Q: Here is a nanobody modelled against a CBS domain-containing protein from Gammaproteobacteria, with each chain numbered sequentially.

Starting nanobody: EVQLQASGGGLVQAGGSLRLSCAASRSISPEDWLGWYRQAPGKQRELVASIWGESNTYYPDSVKGRFAISRDNAENTVYLQMNSLKPEDTAVYYCNTDNEYDEEFWGQGTQVTVSS

Target: MPKSIEVREYMRTPRTVKHSATVSEAAQVIIENRVSGIVVVDDDGQLVGMLSELDCMQAIVSTVYNGGTPGAEKVKDVMTKDVAVNRPSEDIITVAAEMLKHKHRRRPIVDNGKLVGQISCRQLLRAIKDFGG

A model of the two together, with the target as the first chain:
């Protein structure tokens, strides 16, 4: 029997960096957490952007060509500000289809304007495995 | 590895209150997501509260306004205050967290029974 599974059952810790951090600091988080992107938050923990490893590489390459100090760029200046988000009550298969369509590996989860979690491809695979069980 | 210990369950009359505790074997930081789940016999496990950061809380509609999650970082403990309890809140309650490698850790459950 198919079960309806909602995002809130599988959402977990958002992997984040502060908007005031440098690209060098953000790259370290990306490398250490073995992810291709992270959520950007302000000092209050509110979602303000997304930053991918490609965003970091673009910033570094551009800075080198302009004679600057690579890695010193501010996350807030290079991040994607138009962030696709999902809500805790959304169906997990619907969210997976949206992520595939847009090539997103993770989505921030927002409730009432607040960041409350993250859903990643790994969590989606866990949910799909549980469907089969 | 994180060990979680849930406690505070018991038998209570409808309309009553209980406070559950989830103690962790290591420091809990504001960057840790923590959740309380429940599972009644024959039913799917469901999230009833989560907290990330100091104040980024979430509750499904079935318990919103009746349940409150909080954390005490000095004691490495997360609480679930359950008020206005109903018989449909009867379940085993579990706490859960993850680590930087997305490994999930579940506590042993504590039984909550709400009599009509």
């Amino acid at each position: 029997m198919p079960k309806s599974i909602e995002v809130r059952e599988y959402m977990r810790t958002p992997r984040t960096v502060k908007h005031s951090a440098t690209v060098s600091e953000a790259a370290q988080v990306i490398i250490e957490n073995r992810v291709s992107g992270i959520v950007v938050v302000d000092d209050d923990g509110q979602l303000v952007g997304m930053l991918s490893e490609l965003d970091c590489m673009q910033a570094i390459v551009s800075t080198v060509y302009n004679g600057g100090t690579p890695g010193a760029e501010k996350v807030k200046d290079v991040m994607t500000k138009d962030v696709a988000v999902n809500r805790p009550s959304e169906d997990i298969i619907t969210v997976a289809a949206e992520m595939l369509k847009h090539k997103h590996r993770r989505r921030p989860i927002v409730d009432n304007g607040k960041l409350v979690g993250q859903i990643s491809c790994r969590q989606l695979l866990r949910a799909i495995k549980d469907f089969g069980g | 590895e994180v060990q979680l210990q849930a406690s505070g369950g018991g038998l209570v009359q409808a309309g009553g209150s209980l406070r559950l505790s989830c103690a962790a074997s290591r420091s809990i930081s504001p960057e840790d997501w923590l959740g309380w789940y429940r599972q009644a016999p024959g039913k799917q496990r469901e999230l009833v509260a989560s907290i990330w950061g100091e104040s980024n809380t979430y509750y499904p509609d079935s318990v919103k306004g009746r349940f409150a999650i909080s954390r005490d970082n000095a004691e490495n403990t997360v609480y679930l205050q359950m008020n206005s309890l109903k018989p449909e809140d009867t379940a085993v309650y579990y706490c859960n967290t993850d680590n930087e490698y997305d490994e999930e850790f579940w506590g042993q459950g504590t039984q909550v029974t709400v009599s009509s």

How does it sit?

A: Nothing here is measured; structures and outcomes alike are computed. Trp33 in CDR1 lies against the target's Met11, Arg12 and Thr13. Tyr58 in CDR2 hydrogen-bonds to the target's Arg8 and nestles among Arg8, Met11, Pro88, Asp111 and Val116. In CDR3, Asp98, Asp102 and Glu104 form salt bridges with the target's Arg12, Arg15, Arg122 and Arg126. The framework also contributes through Tyr37 and Leu47.

Q: Each step mutates the best design so far. Is Leu34→Met an upgrade for binding?

A: Yes, a predicted upgrade, and it is kept. Neither side chain at this CDR1 position holds a contact with the target, and the binder's Asp102 even loses its salt bridge to the target's Arg122. The contacts don't explain the gain.

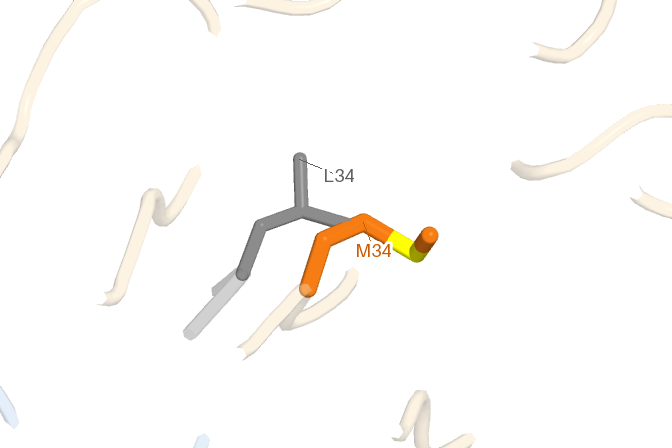
Leu34→Met, with the old side chain gray and the new one orange; target residues, blue in the close-ups, are too distant to appear here. Each close-up shows one of several predicted models, with close polar atoms joined by dashes; the text follows the consensus of the predictions, so the two can differ.

Q: What does Tyr58→Asn do to binding?

A: Decline, and the predicted drop is steep. The variant has no reliable placement on the target. Asparagine is probably too short and polar to replace a ring that touches five target residues and hydrogen-bonds to one of them.

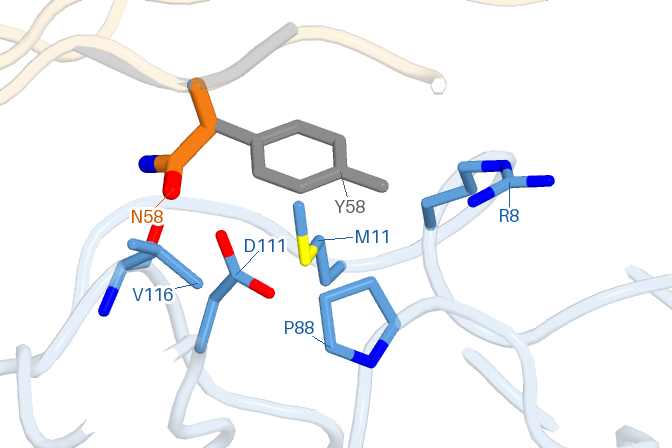
Tyr58→Asn, laid onto the earlier pose beside the target's Arg8, Met11, Pro88, Asp111 and Val116.

Q: Is Glu104→Asp predicted to strengthen or weaken binding?

A: Neither; predicted binding stays about the same, so Glu104 remains. The shorter acid gives up its contacts with the target's Arg126 but still pairs with Arg12, which may be enough.

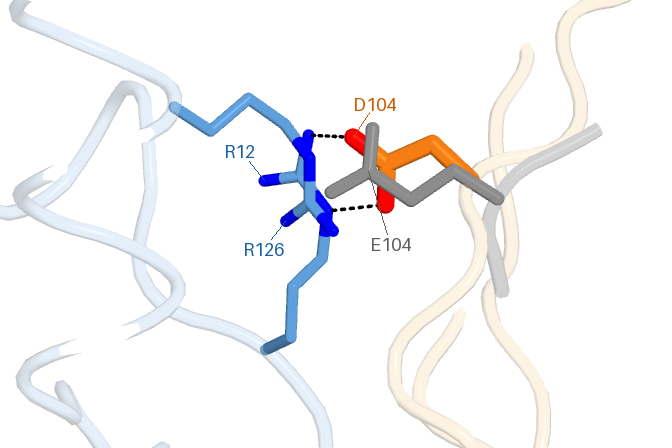
Glu104→Asp with the target's Arg12 and Arg126.

Q: Gain, loss or no change from Tyr101→Ile?

A: Essentially no predicted change, and it is not adopted. Both side chains at this CDR3 position rest against the target's Arg34, so that contact seems not to need a ring. The binder's Asp98 loses a hydrogen bond to the backbone of the target's Thr13, at no evident cost.

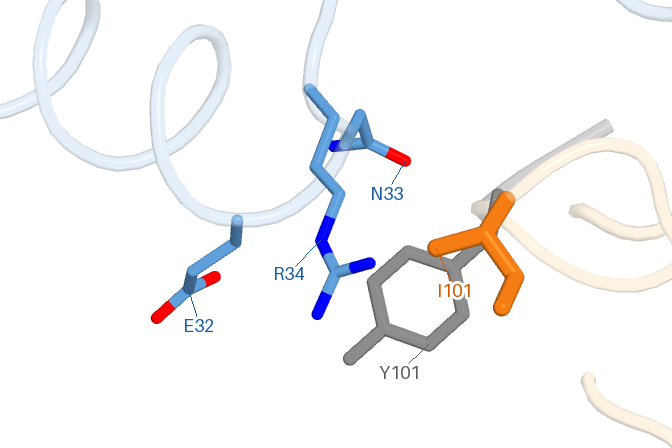
Tyr101→Ile near the target's Glu32, Asn33 and Arg34.

Q: What is your best estimate for Asp32→Glu together with Tyr58→Met?

A: They weaken binding greatly, by this estimate. In CDR1, Asp32 only grazes the target's Thr13 and Arg15, and glutamate grazes just Thr13. Met58 touches the same five target residues as tyrosine but cannot match its hydrogen bond to Arg8. Losing that bond and the rigid ring may be costly, though this step cannot separate the two mutations.

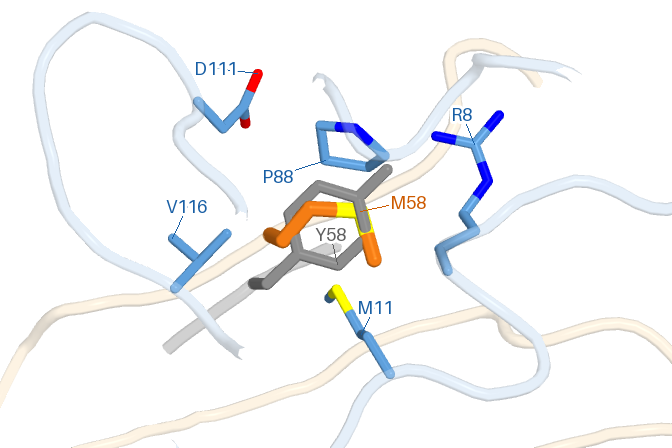
Tyr58→Met among the target's Arg8, Met11, Pro88, Asp111 and Val116.

Q: Is Trp33→Glu likely to hurt the interaction?

A: Yes, it likely hurts it badly, and no dependable pose emerges. Tryptophan spreads over the target's Met11, Arg12 and Thr13, with a backbone hydrogen bond to Thr13. An acid might seem suited to a nearby arginine, but this spot apparently calls for a broad, mostly nonpolar surface.

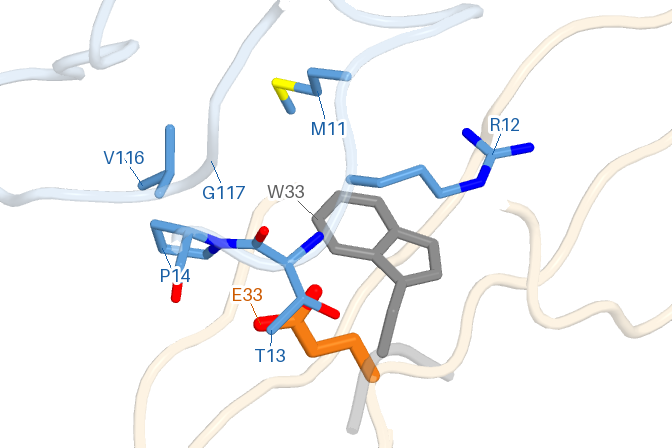
Trp33→Glu, laid onto the earlier pose near the target's Met11, Arg12, Thr13 and Val116.

Q: Is Asp32→Glu alone an upgrade over the best design so far?

A: No, it's a predicted downgrade. Only a faint touch on the target's Arg15 disappears, which hardly explains the result. The drop is smaller than with Tyr58→Met included, suggesting that methionine does damage of its own.

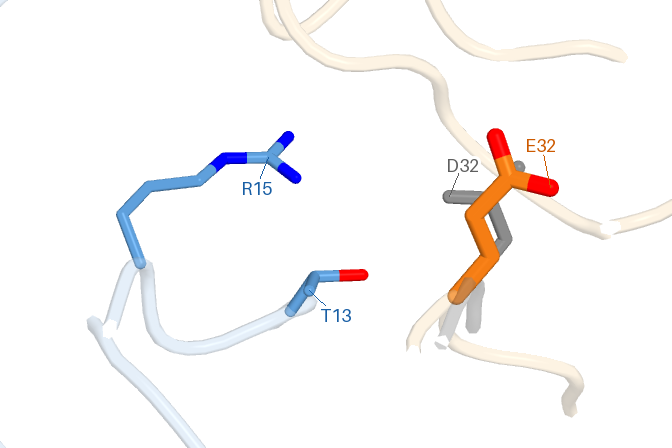
Asp32→Glu beside the target's Thr13 and Arg15.

Q: What verdict describes binding with Trp33→Tyr plus Asp98→Ala?

A: Decline, as modelled. Tyr33 keeps the backbone hydrogen bond to the target's Thr13 and still covers Arg12, but no longer lies against Met11 or Thr13. Ala98 forfeits aspartate's hydrogen bonds to Thr13 and its salt bridge to Arg15. New contacts elsewhere, including one between the binder's Lys64 and the target's Asp111, do not make up the difference. Either mutation could be responsible.

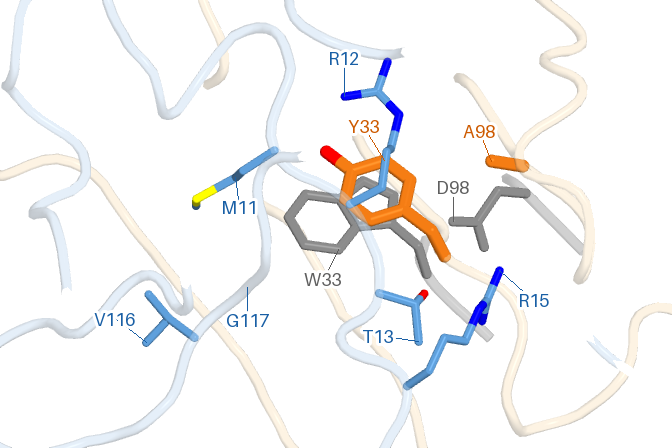
Trp33→Tyr and Asp98→Ala near the target's Met11, Arg12, Thr13 and Arg15.

Q: Should Thr57→Tyr with Asp102→Val strengthen or weaken binding?

A: The pair is predicted to weaken it sharply. Position 57 in CDR2 loses its backbone hydrogen bond to the target's Lys114. Val102 loses aspartate's salt bridge to the target's Arg15 and its backbone hydrogen bond to Arg126. The binder's Asn96, Asp98 and Asn99 shed hydrogen bonds too. A greasy residue among arginines may unsettle CDR3, but neither mutation is tested alone.

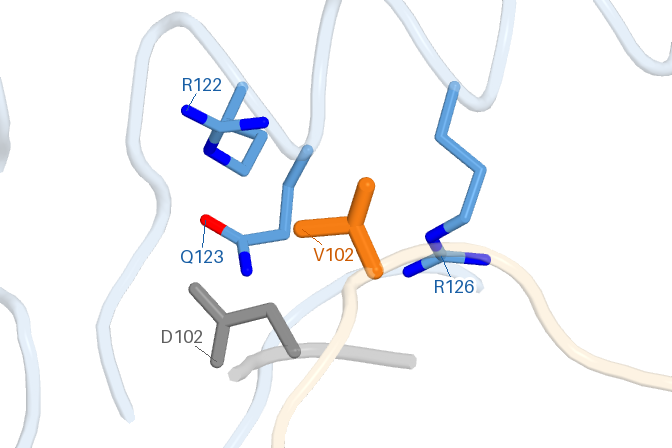
Asp102→Val near the target's Arg122, Gln123 and Arg126, with the old binder laid onto the new pose.

Q: Gain, loss or no change from Glu100→Leu with Tyr101→Asn?

A: A predicted gain, and both are carried forward. Glu100 only brushes the target's Arg15 and Asn33, whereas Leu100 makes a backbone hydrogen bond to Arg15. Position 101 trades its contact with the target's Arg34 for a backbone hydrogen bond to Arg122. The binder's Asn56 also gains a bond to the backbone of the target's Gly45. Since both new CDR3 bonds use the main chain, the pair may help by reseating the loop.

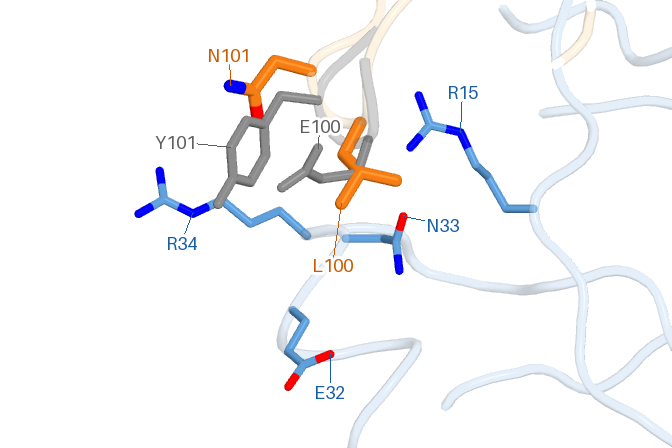
Glu100→Leu and Tyr101→Asn near the target's Arg15, Glu32, Asn33 and Arg34.

Q: On this background, would you estimate that Glu104→Asp strengthens, weakens or preserves binding?

A: Strengthens, by this estimate, so it is kept. As before, aspartate retains the salt bridge to the target's Arg12 and lets go of Arg126. This time the binder's Asp102 settles against the target's Arg122, while its Tyr37 loses packing against the target's Glu9. The same mutation was neutral earlier, so its value seems to depend on the surrounding CDR3.

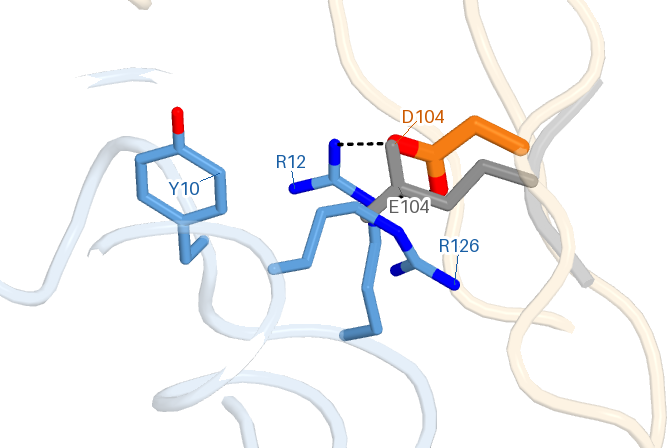
Glu104→Asp with the target's Tyr10, Arg12 and Arg126.

Q: Would Pro30→Ile hurt the interaction?

A: Yes, the predicted harm is large. Neither residue has a lasting target contact, yet the binder's Trp33, Tyr37 and Ser55 lose hydrogen bonds to the target's Val116, Glu9 and Lys114, respectively. New contacts by the binder's Trp52 and Asn56 do not compensate. Proline restricts the backbone and may hold CDR1 in a shape that fits.

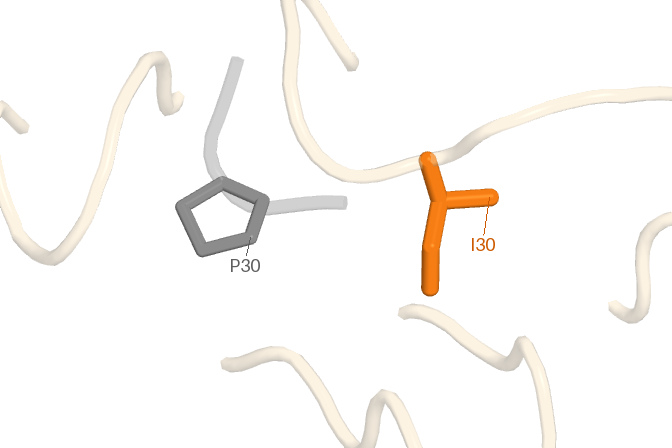
Pro30→Ile, with the old binder laid onto the new pose and no target residue close enough to draw.

Q: Is Ser50→Tyr with Tyr58→Phe an upgrade?

A: No, it's a major predicted downgrade, leaving no trustworthy pose. Ser50 in CDR2 sits just within reach of the target's Met11 and Val116, so tyrosine may crowd that space. Phe58 keeps the ring but lacks the hydroxyl for bonding to the target's Arg8. The blame cannot be divided.

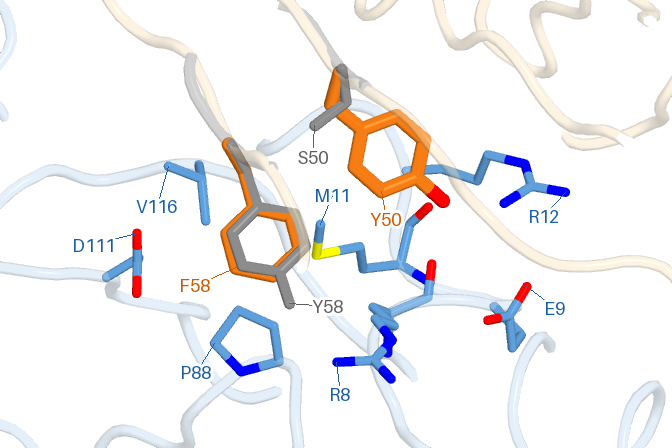
Ser50→Tyr and Tyr58→Phe, laid onto the earlier pose near the target's Arg8, Met11, Pro88 and Val116.

Q: What follows for binding from Glu54→Pro plus Asp98→Ala?

A: Improvement, in the prediction, and both stay. Position 54 has no steady target contact either way, though proline may stiffen CDR2. Ala98 gives up the hydrogen bonds to the target's Thr13 but still rests on Arg12. The binder's Glu31 and Trp52 now engage Thr13, and Trp52 gains a bond to the target's Val116 backbone as Trp33 loses one.

Neither mutation can be credited alone. Still, alanine is evidently tolerated here, which hints that Trp33→Tyr drove the earlier decline, albeit on a different background.

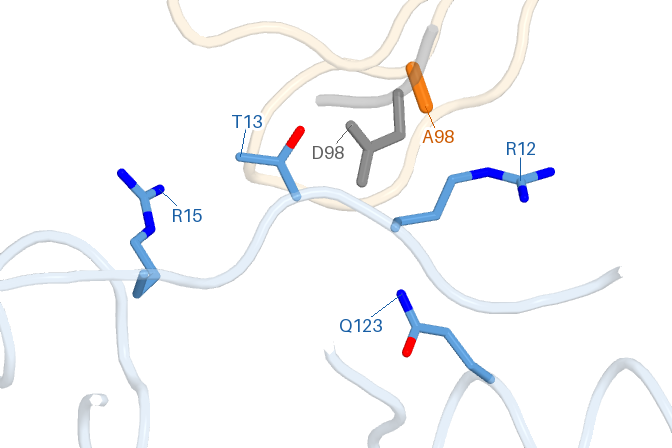
Asp98→Ala near the target's Arg12, Thr13, Arg15 and Gln123.

Q: Is Ser55→Asp predicted to strengthen or weaken binding?

A: Neither; the prediction hardly moves, and serine stays. A glancing contact between this CDR2 position and the target's Lys114 becomes a backbone hydrogen bond, but the new charge forms no salt bridge, perhaps explaining the lack of benefit.

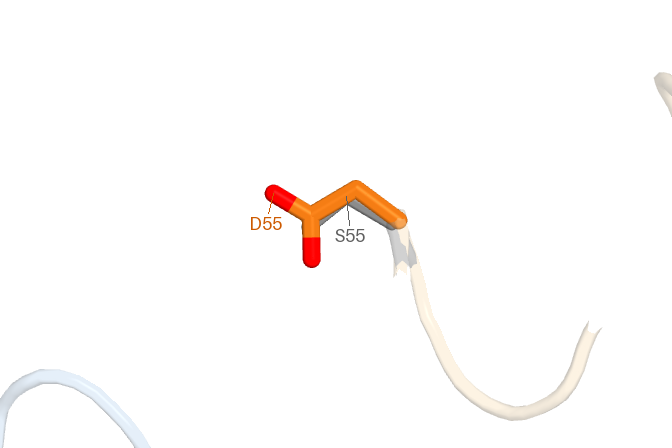
Ser55→Asp, with no target residue close enough to draw.

Q: Which design is best overall?

A: The one carrying Leu34→Met, Glu54→Pro, Asp98→Ala, Glu100→Leu, Tyr101→Asn and Glu104→Asp. It is predicted to bind far better than the start, with a confidently modelled interface.

Final nanobody: EVQLQASGGGLVQAGGSLRLSCAASRSISPEDWMGWYRQAPGKQRELVASIWGPSNTYYPDSVKGRFAISRDNAENTVYLQMNSLKPEDTAVYYCNTANLNDEDFWGQGTQVTVSS

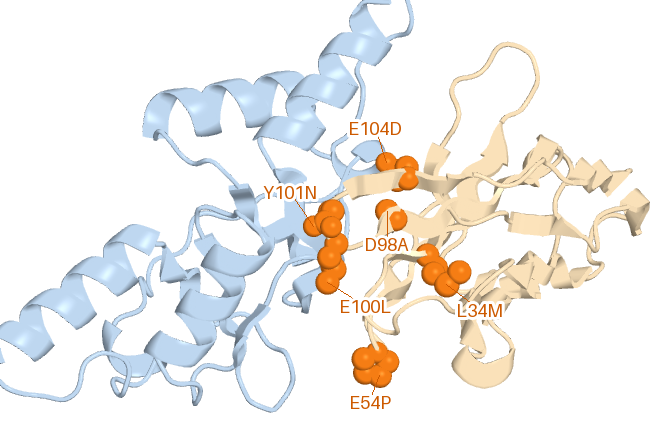
The final complex, with the target pale blue, the binder pale orange and the side chains that differ from the start as orange spheres.

Q: What does this target want from a binder?

A: The predictions favor large aromatics around the target's Met11: tryptophan at binder position 33, and tyrosine at 58, offering both a ring and a hydrogen bond to the target's Arg8. The binder's Trp52 extends that surface, though it is never varied.

In CDR3, they favor an acid at 104, whose aspartate bridges the target's Arg12 and Arg126 in the final model, and probably aspartate at 102. Not every position near an arginine needs a charge: Ala98 rests on the target's Arg12, and Leu100 on Thr13 and Arg15.

They also favor Pro30, Asp32 and Met34 in the binder, despite little or no direct contact. They argue against smaller replacements at 33 or 58 and, less certainly because the mutations come in pairs, against bulk at 50 or 57 and a hydrophobic residue at 102.